# Designing a nanobody against a Thermomonospora anti-anti-sigma factor

The target was an anti-anti-sigma factor from Thermomonospora, or possibly one domain of it.

Target sequence: MLVRPTAPQPLLSEADLPPAGPSAERGRDGLAVESARRGTSTVLKMTGPLHKGTVVTAEAEILSTIVLAPQPLNLVLDLTEVDAIDSHGVGLLAKAHFAAHAVRGVLHVVAPADSLAHRVPHLNVTDPASLRTDETEAAEAAAG

Starting nanobody, numbered sequentially: EVQLVESGGGLVQAGGSLRLSCVASGIIPSDDLQAWYRQPPGNERDWVATIFGDETFYADSVKGRFTVSRDNAKNTLYLQMNSLEPEDTATYYCWDLYDDIWGQGTLVTVSS

The predicted pose of the binder on its target:
């Protein structure tokens, strides 16, 4: 049996919760997708649900990015604000992986530890806590 | 609770063929993502093939030789393995995303 670690549920700091501020523009289905360049990577940040009702919107943005982004393609799907994901969402991630491979690119996925995305053994999925140490400090130092 | 049972493994000469089956004991949605993995003796488990809806994907080492398919009416995932090589010797496992479960595995041994 493949054992996946159960992600610890951290205590939510209620005193530090930010108020709802302006957020990324959402489509009619409740999913927003924003793209940005970060060094040699193209980052697609998704906010909202990633499921049967939204995968068409997400797929369109991912495939457009794969076709149009500078080579070599380094695509990051940032799912840290995806609040729901089902098998259709995970299927899209698998499809995105193979589409990126077809253009000799790489796909990385960033998702919370409890996301269904972590179940797919051949996807490169990273918990955001493990990303913060090097890349965030380097970005902040550069911005300095 | 869904359980997966692989079958069809055995001893085969290089160049031969086998078909593996993975039968689920419960309902697997037709749009579920399923895959085959294999573990060569003394090695890590390697991805072999994935099926999602009508789409199939293969590891480079098996492309053109292996075919994954699914019969939703029989709740069965298949792996057709042709032109087998000694490097294909492994225990083969099926996996299912929806329930995050693995079968017990079926041993394939390819002799020279």
């Amino acid at each position: 049996m493949l054992v996946r670690p159960t992600a610890p549920q951290p205590l939510l700091s209620e005193a530090d919760l930010p108020p709802a501020g302006p957020s990324a523009e959402r489509g009619r289905d409740g999913l927003a997708v924003e793209s940005a360049r970060r060094g040699t990577s193209t980052v697609l940040k998704m906010t909202g649900p990633l499921h049967k009702g939204t995968v068409v919107t997400a797929e369109a943005e991912i495939l457009s990015t794969i076709v149009l982004a500078p080579q070599p393609l380094n695509l990051v799907l940032d799912l840290t604000e995806v609040d729901a994901i089902d098998s259709h969402g995970v299927g899209l991630l698998a499809k995105a992986h193979f589409a990126a491979h077809a253009v000799r690119g790489v796909l990385h996925v960033v998702a919370p530890a409890d996301s269904l995305a972590h179940r797919v053994p051949h996807l490169n999925v990273t918990d955001p806590a493990s990303l913060r140490t090097d890349e965030t400090e380097a970005a902040e130092a550069a911005a300095g | 609770e869904v359980q997966l049972v692989e079958s069809g493994g055995g001893l085969v000469q290089a160049g031969g063929s086998l078909r593996l089956s993975c039968v689920a004991s419960g309902i697997i949605p037709s749009d579920d993502l399923q895959a085959w993995y294999r573990q060569p003796p003394g090695n890590e488990r390697d991805w072999v093939a994935t099926i999602f809806g009508d789409e199939t994907f293969y590891a480079d080492s098996v492309k053109g030789r292996f075919t994954v398919s699914r019969d939703n009416a029989k709740n069965t995932l298949y792996l057709q393995m042709n032109s087998l090589e000694p490097e294909d010797t492994a225990t083969y496992y099926c996996w299912d995303l929806y329930d995050d479960i693995w079968g017990q595995g079926t041993l394939v041994t390819v002799s020279s």

All structures and outcomes described here were computed, and none was measured by experiment.

## 1. F57W + L97K

The first variant changed binder F57 in CDR2 and L97 in CDR3. Neither had known partners, since the starting nanobody could not be placed reliably on the target. F57W + L97K probably left it binding less tightly. The placement stayed uncertain, so contacts offered no explanation, and the start remained the parent sequence.

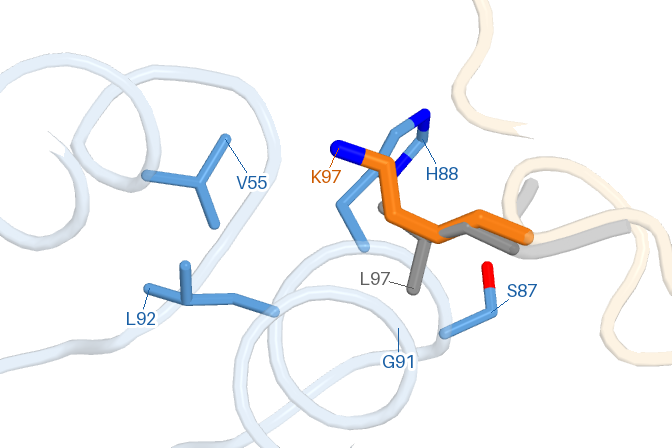
L97K near target S87, H88 and G91, with the old side chain gray, the new one orange and target residues blue. Throughout, dashed lines are the polar contacts of just the one model drawn; the text follows the consensus of the predictions, so the two can differ.

## 2. L97F

Binder L97, still without assignable contacts, was exchanged for an aromatic ring. Introducing L97F was predicted to keep affinity about the same. This variant also lacked a credible binding mode, so the tie said little about the position. The change was not kept.

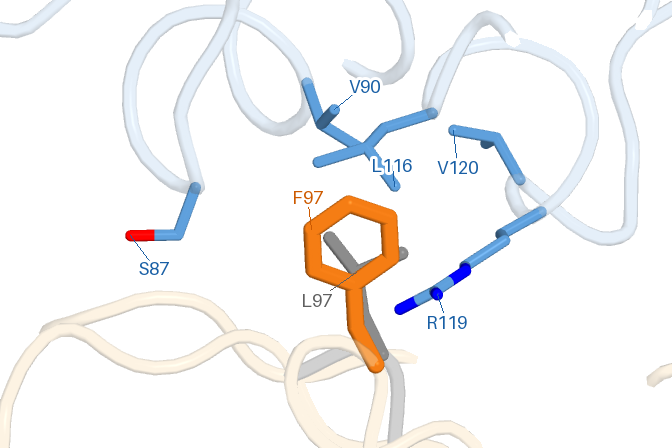
L97F with target S87, V90, L116 and R119.

## 3. L33F + E55D + F57Y + Y98E

These changes spanned CDR1 (L33), CDR2 (E55 and F57) and CDR3 (Y98), all without defined partners. In terms of predicted binding, the combination was an improvement, and it became the parent sequence.

The nanobody now settled against a helical surface. Its F33 lay on target V90, G91 and A94, D55 formed a salt bridge with target K95, and Y57 rested against target K95 and F98. Binder E98 found no consistent partner. Glycine and alanine leave room on a helix for a flat ring, which plausibly suited F33, but no single change could be credited.

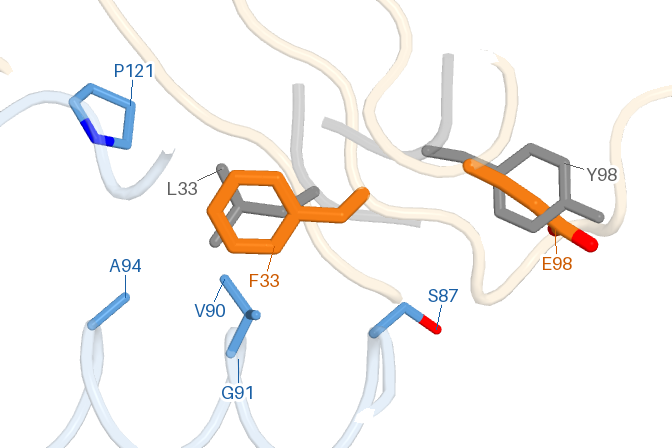
L33F and Y98E with target S87, V90, G91, A94 and P121.

## 4. F33D

Binder F33 had covered target V90, G91 and A94. Compared with the parent sequence, F33D produced much looser predicted binding and was dropped. The docking became unreliable, probably because a short, charged side chain could neither cover this nonpolar patch nor make up for the water it would shed there.

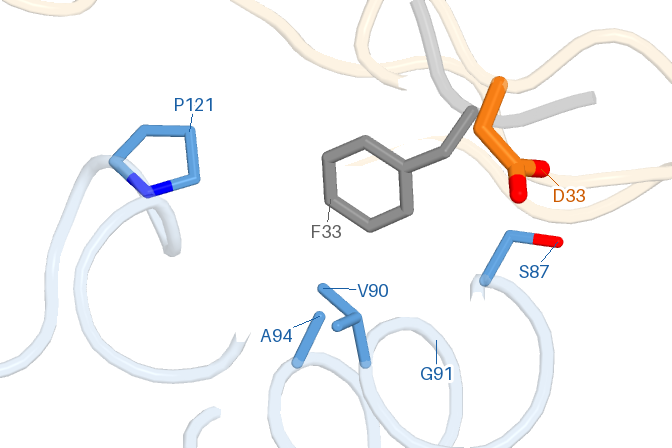
F33D with target V90, G91, A94 and P121.

## 5. L97Y

Binder L97 had nestled among target S87, V90 and R119, with a backbone hydrogen bond to R119. With L97Y applied, binding was presumably greatly reduced, and leucine stayed. No dependable complex emerged. The long, rigid tyrosine may have crowded the site and displaced the backbone from its hydrogen bond.

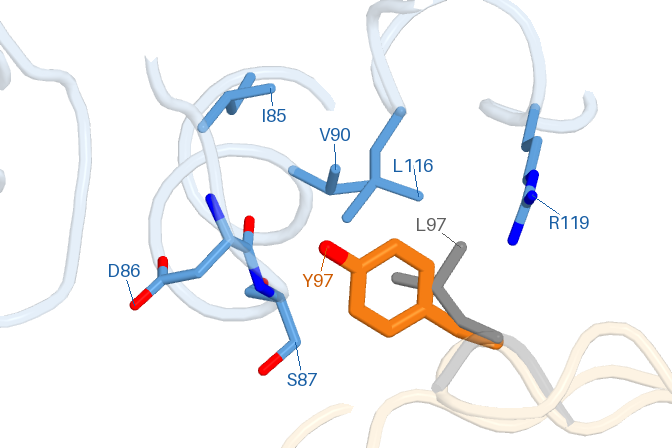
L97Y with target S87, V90, L116 and R119.

## 6. Y57F

Binder Y57 had leaned on target K95 and F98. Removing its hydroxyl probably left the nanobody binding about as tightly, and the parent sequence was retained.

F57 kept the same partners, suggesting that the ring mattered more than the hydroxyl. Elsewhere, binder L97 reached target L116 and binder W102 reached target M1, while the salt bridge from binder D100 to target R119 disappeared.

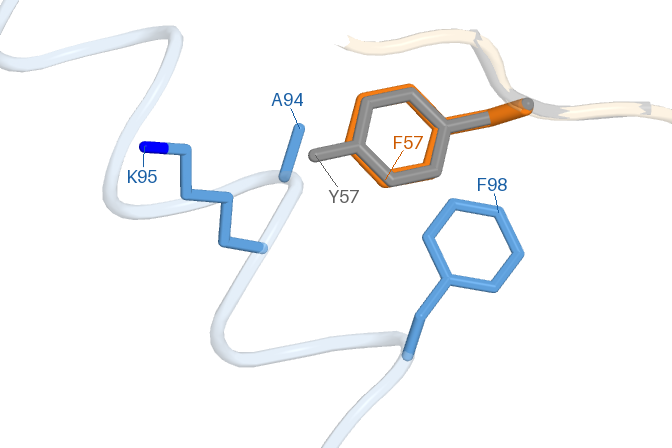
Y57F with target A94, K95 and F98.

## 7. T50V

Binder T50, in CDR2, had no persistent contact with the target. Swapping its hydroxyl for a methyl group lowered the predicted affinity, and T50V was discarded. The binding mode became uncertain, which the contacts did not explain. The hydroxyl might have supported the nanobody's own structure.

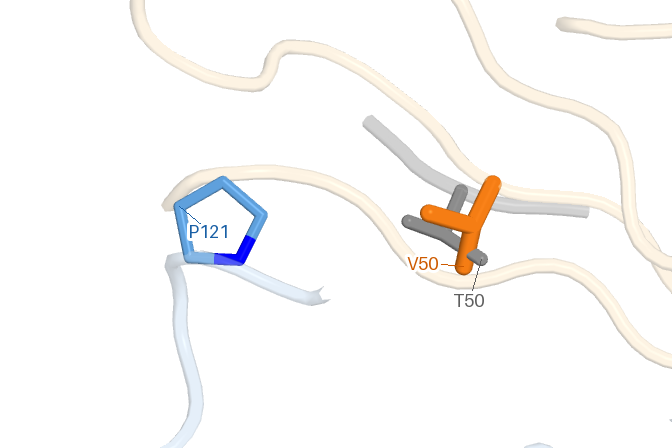
T50V with target P121.

## 8. D31S + F52G + Y57F + L97N

In the binder, D31 of CDR1 had hydrogen-bonded to target H88, and F52 of CDR2 had covered target S87, H88 and G91. Y57 had met target K95 and F98, and L97 target S87, V90 and R119. For predicted binding, the set was a large step backward and was rejected.

The nanobody no longer docked convincingly. Y57F alone had been tolerated, so suspicion fell on the shortened side chain at 31, the missing ring at 52 and the polar amide at 97, whose effects could not be separated.

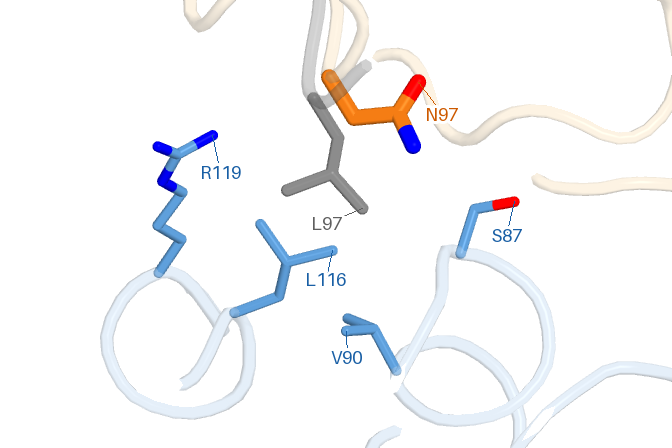
L97N with target S87, V90, L116 and R119.

## 9. L97F

This change returned in a background where binder L97 sat against target S87, V90 and R119. Compared with the parent sequence, L97F gave looser modelled binding and an unreliable placement, so it was not kept.

The predicted loss was smaller than with tyrosine, consistent with a site that suited a branched aliphatic chain better than a ring. The earlier tie had probably arisen because there was no settled interface to disturb.

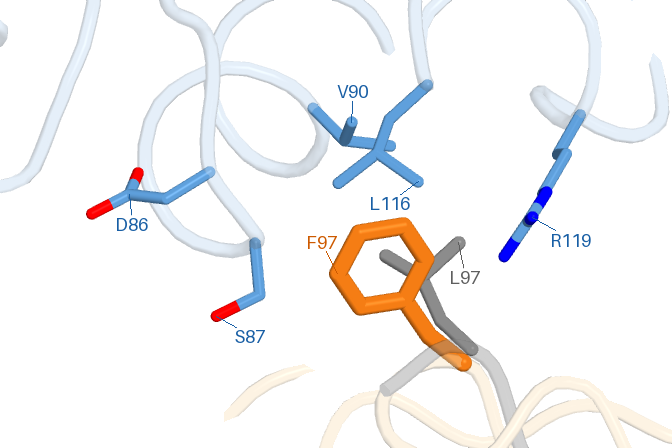
L97F with target D86, S87, V90 and R119.

## 10. D55W

Binder D55 had paired with the positive charge of target K95. With D55W applied, binding was expected to be sharply reduced, and aspartate stayed. The complex lost its definition. Tryptophan removed the complementary charge and added considerable bulk, and either could have been responsible.

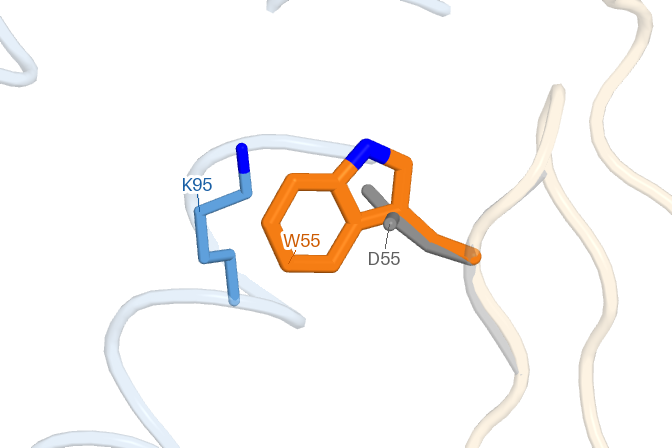
D55W with target K95.

## 11. Y57S

The ring of binder Y57 had lain against target K95 and F98. Y57S probably left the nanobody binding far less tightly, without a trustworthy placement, and was dropped. Together with Y57F, this suggested that the position needed a broad surface against the lysine's hydrocarbon stem and the neighboring ring, which a hydroxyl alone could not supply.

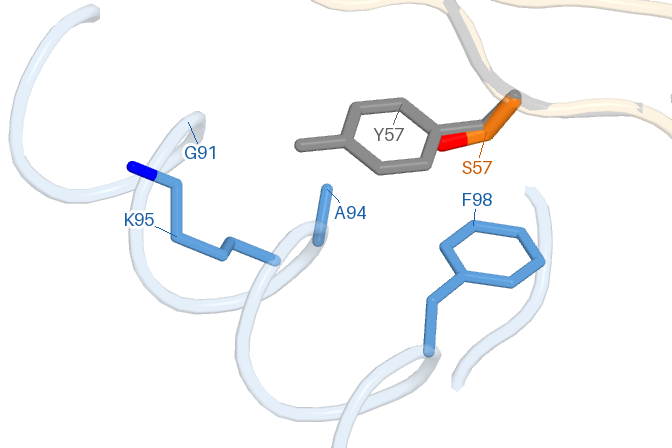
Y57S with target A94, K95 and F98.

## 12. Q34M + D100N

Binder Q34, in CDR1, had no regular partner on the target, while D100, in CDR3, had touched target R119 and formed a salt bridge with it. Introducing Q34M + D100N raised the predicted affinity, and this variant became the parent sequence.

M34 made no lasting contact either, and N100 stayed against target R119 without the charge pairing. That bridge was apparently dispensable, but the contacts did not explain the gain, and neither change was tested alone.

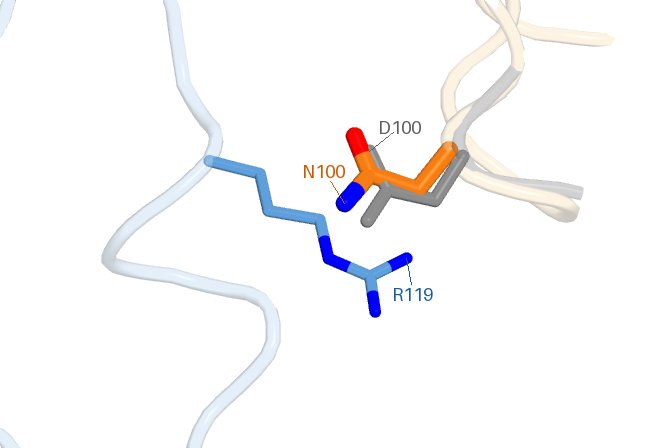
D100N with target R119.

## 13. D55L

In the new parent sequence, binder D55 had only grazed target K95. In terms of predicted binding, D55L was a large step backward, and it was rejected.

The docking again became doubtful. Leucine is much smaller than tryptophan, so bulk alone seemed an unlikely explanation for both results. A negative or at least polar group near the lysine probably mattered even without a close salt bridge.

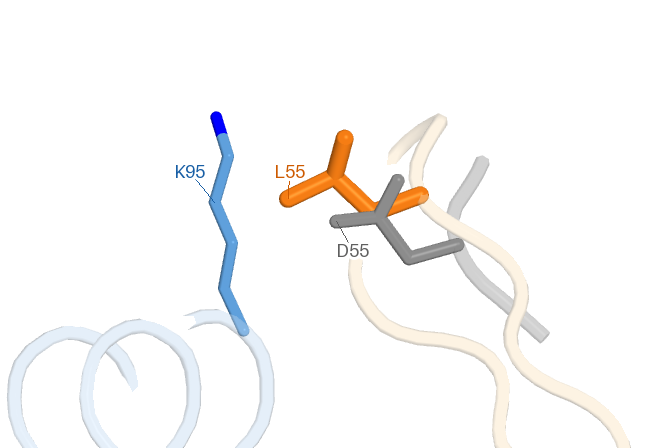
D55L with target K95.

## 14. D32T

Binder D32, in CDR1, had not engaged the target consistently. Compared with the parent sequence, D32T produced tighter predicted binding and was carried forward.

T32 had no stable partner either. Binder L97 gained target V120 and lost target S87, and binder D31 lost its hydrogen bond to target H88. The benefit was presumably indirect, perhaps through loop shape, since these mixed shifts did not clearly account for it.

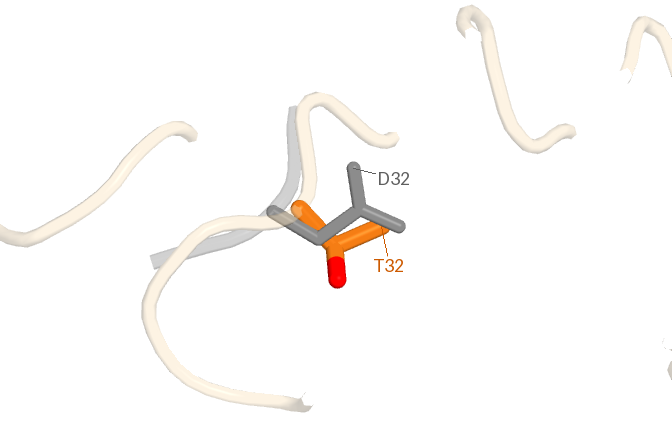
D32T, with no target residue close enough to be drawn.

## 15. F33P + F52V + Y57L + E98S

Binder F33 had covered target V90, G91, A94 and P121, F52 target S87, H88 and G91, and Y57 target A94 and F98. Binder E98 had hydrogen-bonded to target S87 and, through the backbone, to target R119. With all four changes applied, binding was presumably much reduced, and the variant was discarded.

No reliable complex remained. Smaller side chains probably could not replace the aromatic surfaces, and proline may have distorted CDR1, but the individual costs were unknown.

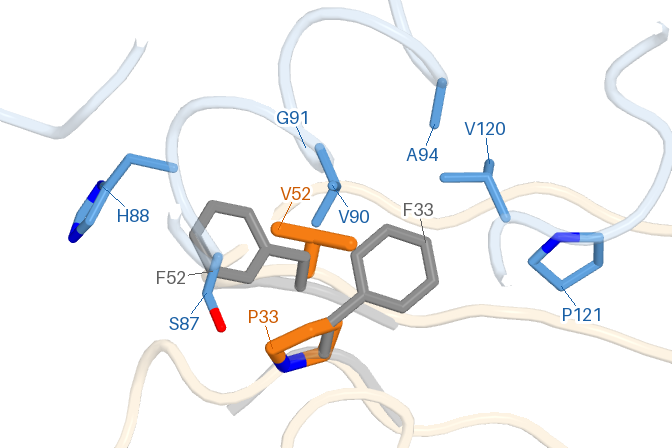
F33P and F52V with target S87, H88, V90, G91 and A94.

## 16. P29D

Binder P29, in CDR1, had no sustained contact with the target. P29D probably left the nanobody binding more tightly, and it was kept.

D29 itself stayed out of the interface. However, binder D31 regained its hydrogen bond to target H88 and added a backbone one to target S87, and binder D55 again formed a salt bridge with target K95. Binder L97 lost touch with target L116 and V120. Releasing the proline's backbone constraint may have let CDR1 seat better, although the added charge could also have contributed.

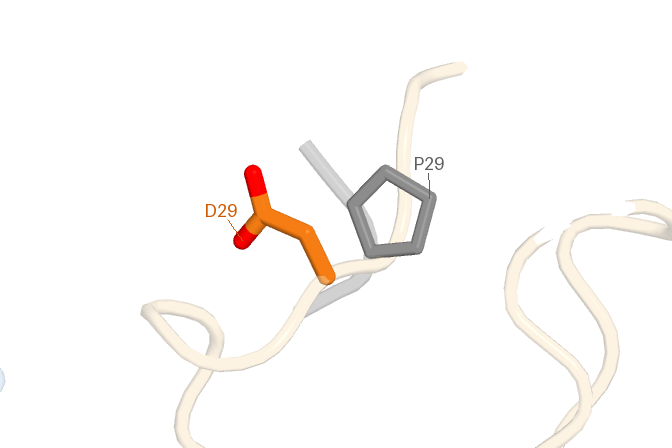
P29D, with no target residue close enough to be drawn.

## What the predictions favor

The best design carried P29D + D32T + L33F + Q34M + E55D + F57Y + Y98E + D100N. It had a confidently modelled interface and was predicted to bind far better than the start.

Final sequence: EVQLVESGGGLVQAGGSLRLSCVASGIIDSDTFMAWYRQPPGNERDWVATIFGDDTYYADSVKGRFTVSRDNAKNTLYLQMNSLEPEDTATYYCWDLEDNIWGQGTLVTVSS

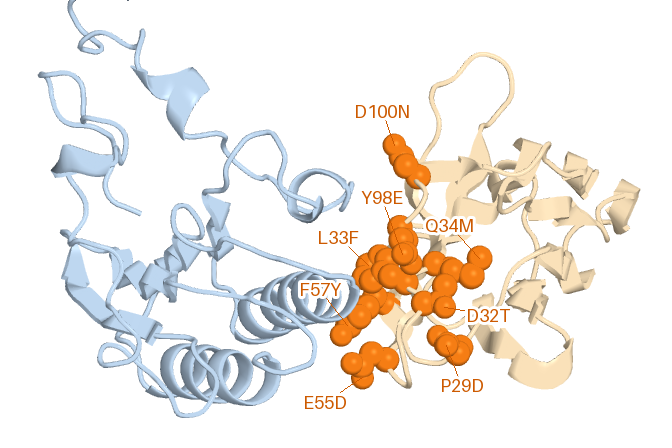
The final complex, with the target pale blue, the binder pale orange and side chains that differ from the start as orange spheres.

The predictions favored aromatic rings along the target's helical surface from S87 to F98. Binder F33 covered target V90, G91 and A94, and F52 covered target S87, H88 and G91, although F52 was never changed alone. At binder position 57, either tyrosine or phenylalanine suited target K95 and F98. Leucine was preferred at binder 97, fitting against target S87, V90 and R119 with a backbone hydrogen bond to R119.

Acidic side chains met the target's lysines, with binder D55 pairing with K95, and binder D31 pairing with K52 while hydrogen-bonding to S87 and H88. Target R119 did not appear to need a salt bridge, and was held instead by packing from binder W95 and N100 and a further backbone hydrogen bond from E98. In the framework, binder Y37 met target P121, and W47 met target F98 and H122, though neither was varied.

The changes to avoid in the binder were aspartate at 33, serine at 57, rings at 97, large hydrophobic side chains at 55 and valine at 50. The predictions also favored D29 and T32, which suggested that CDR1 residues without contacts of their own could still influence how the nanobody sat on this target.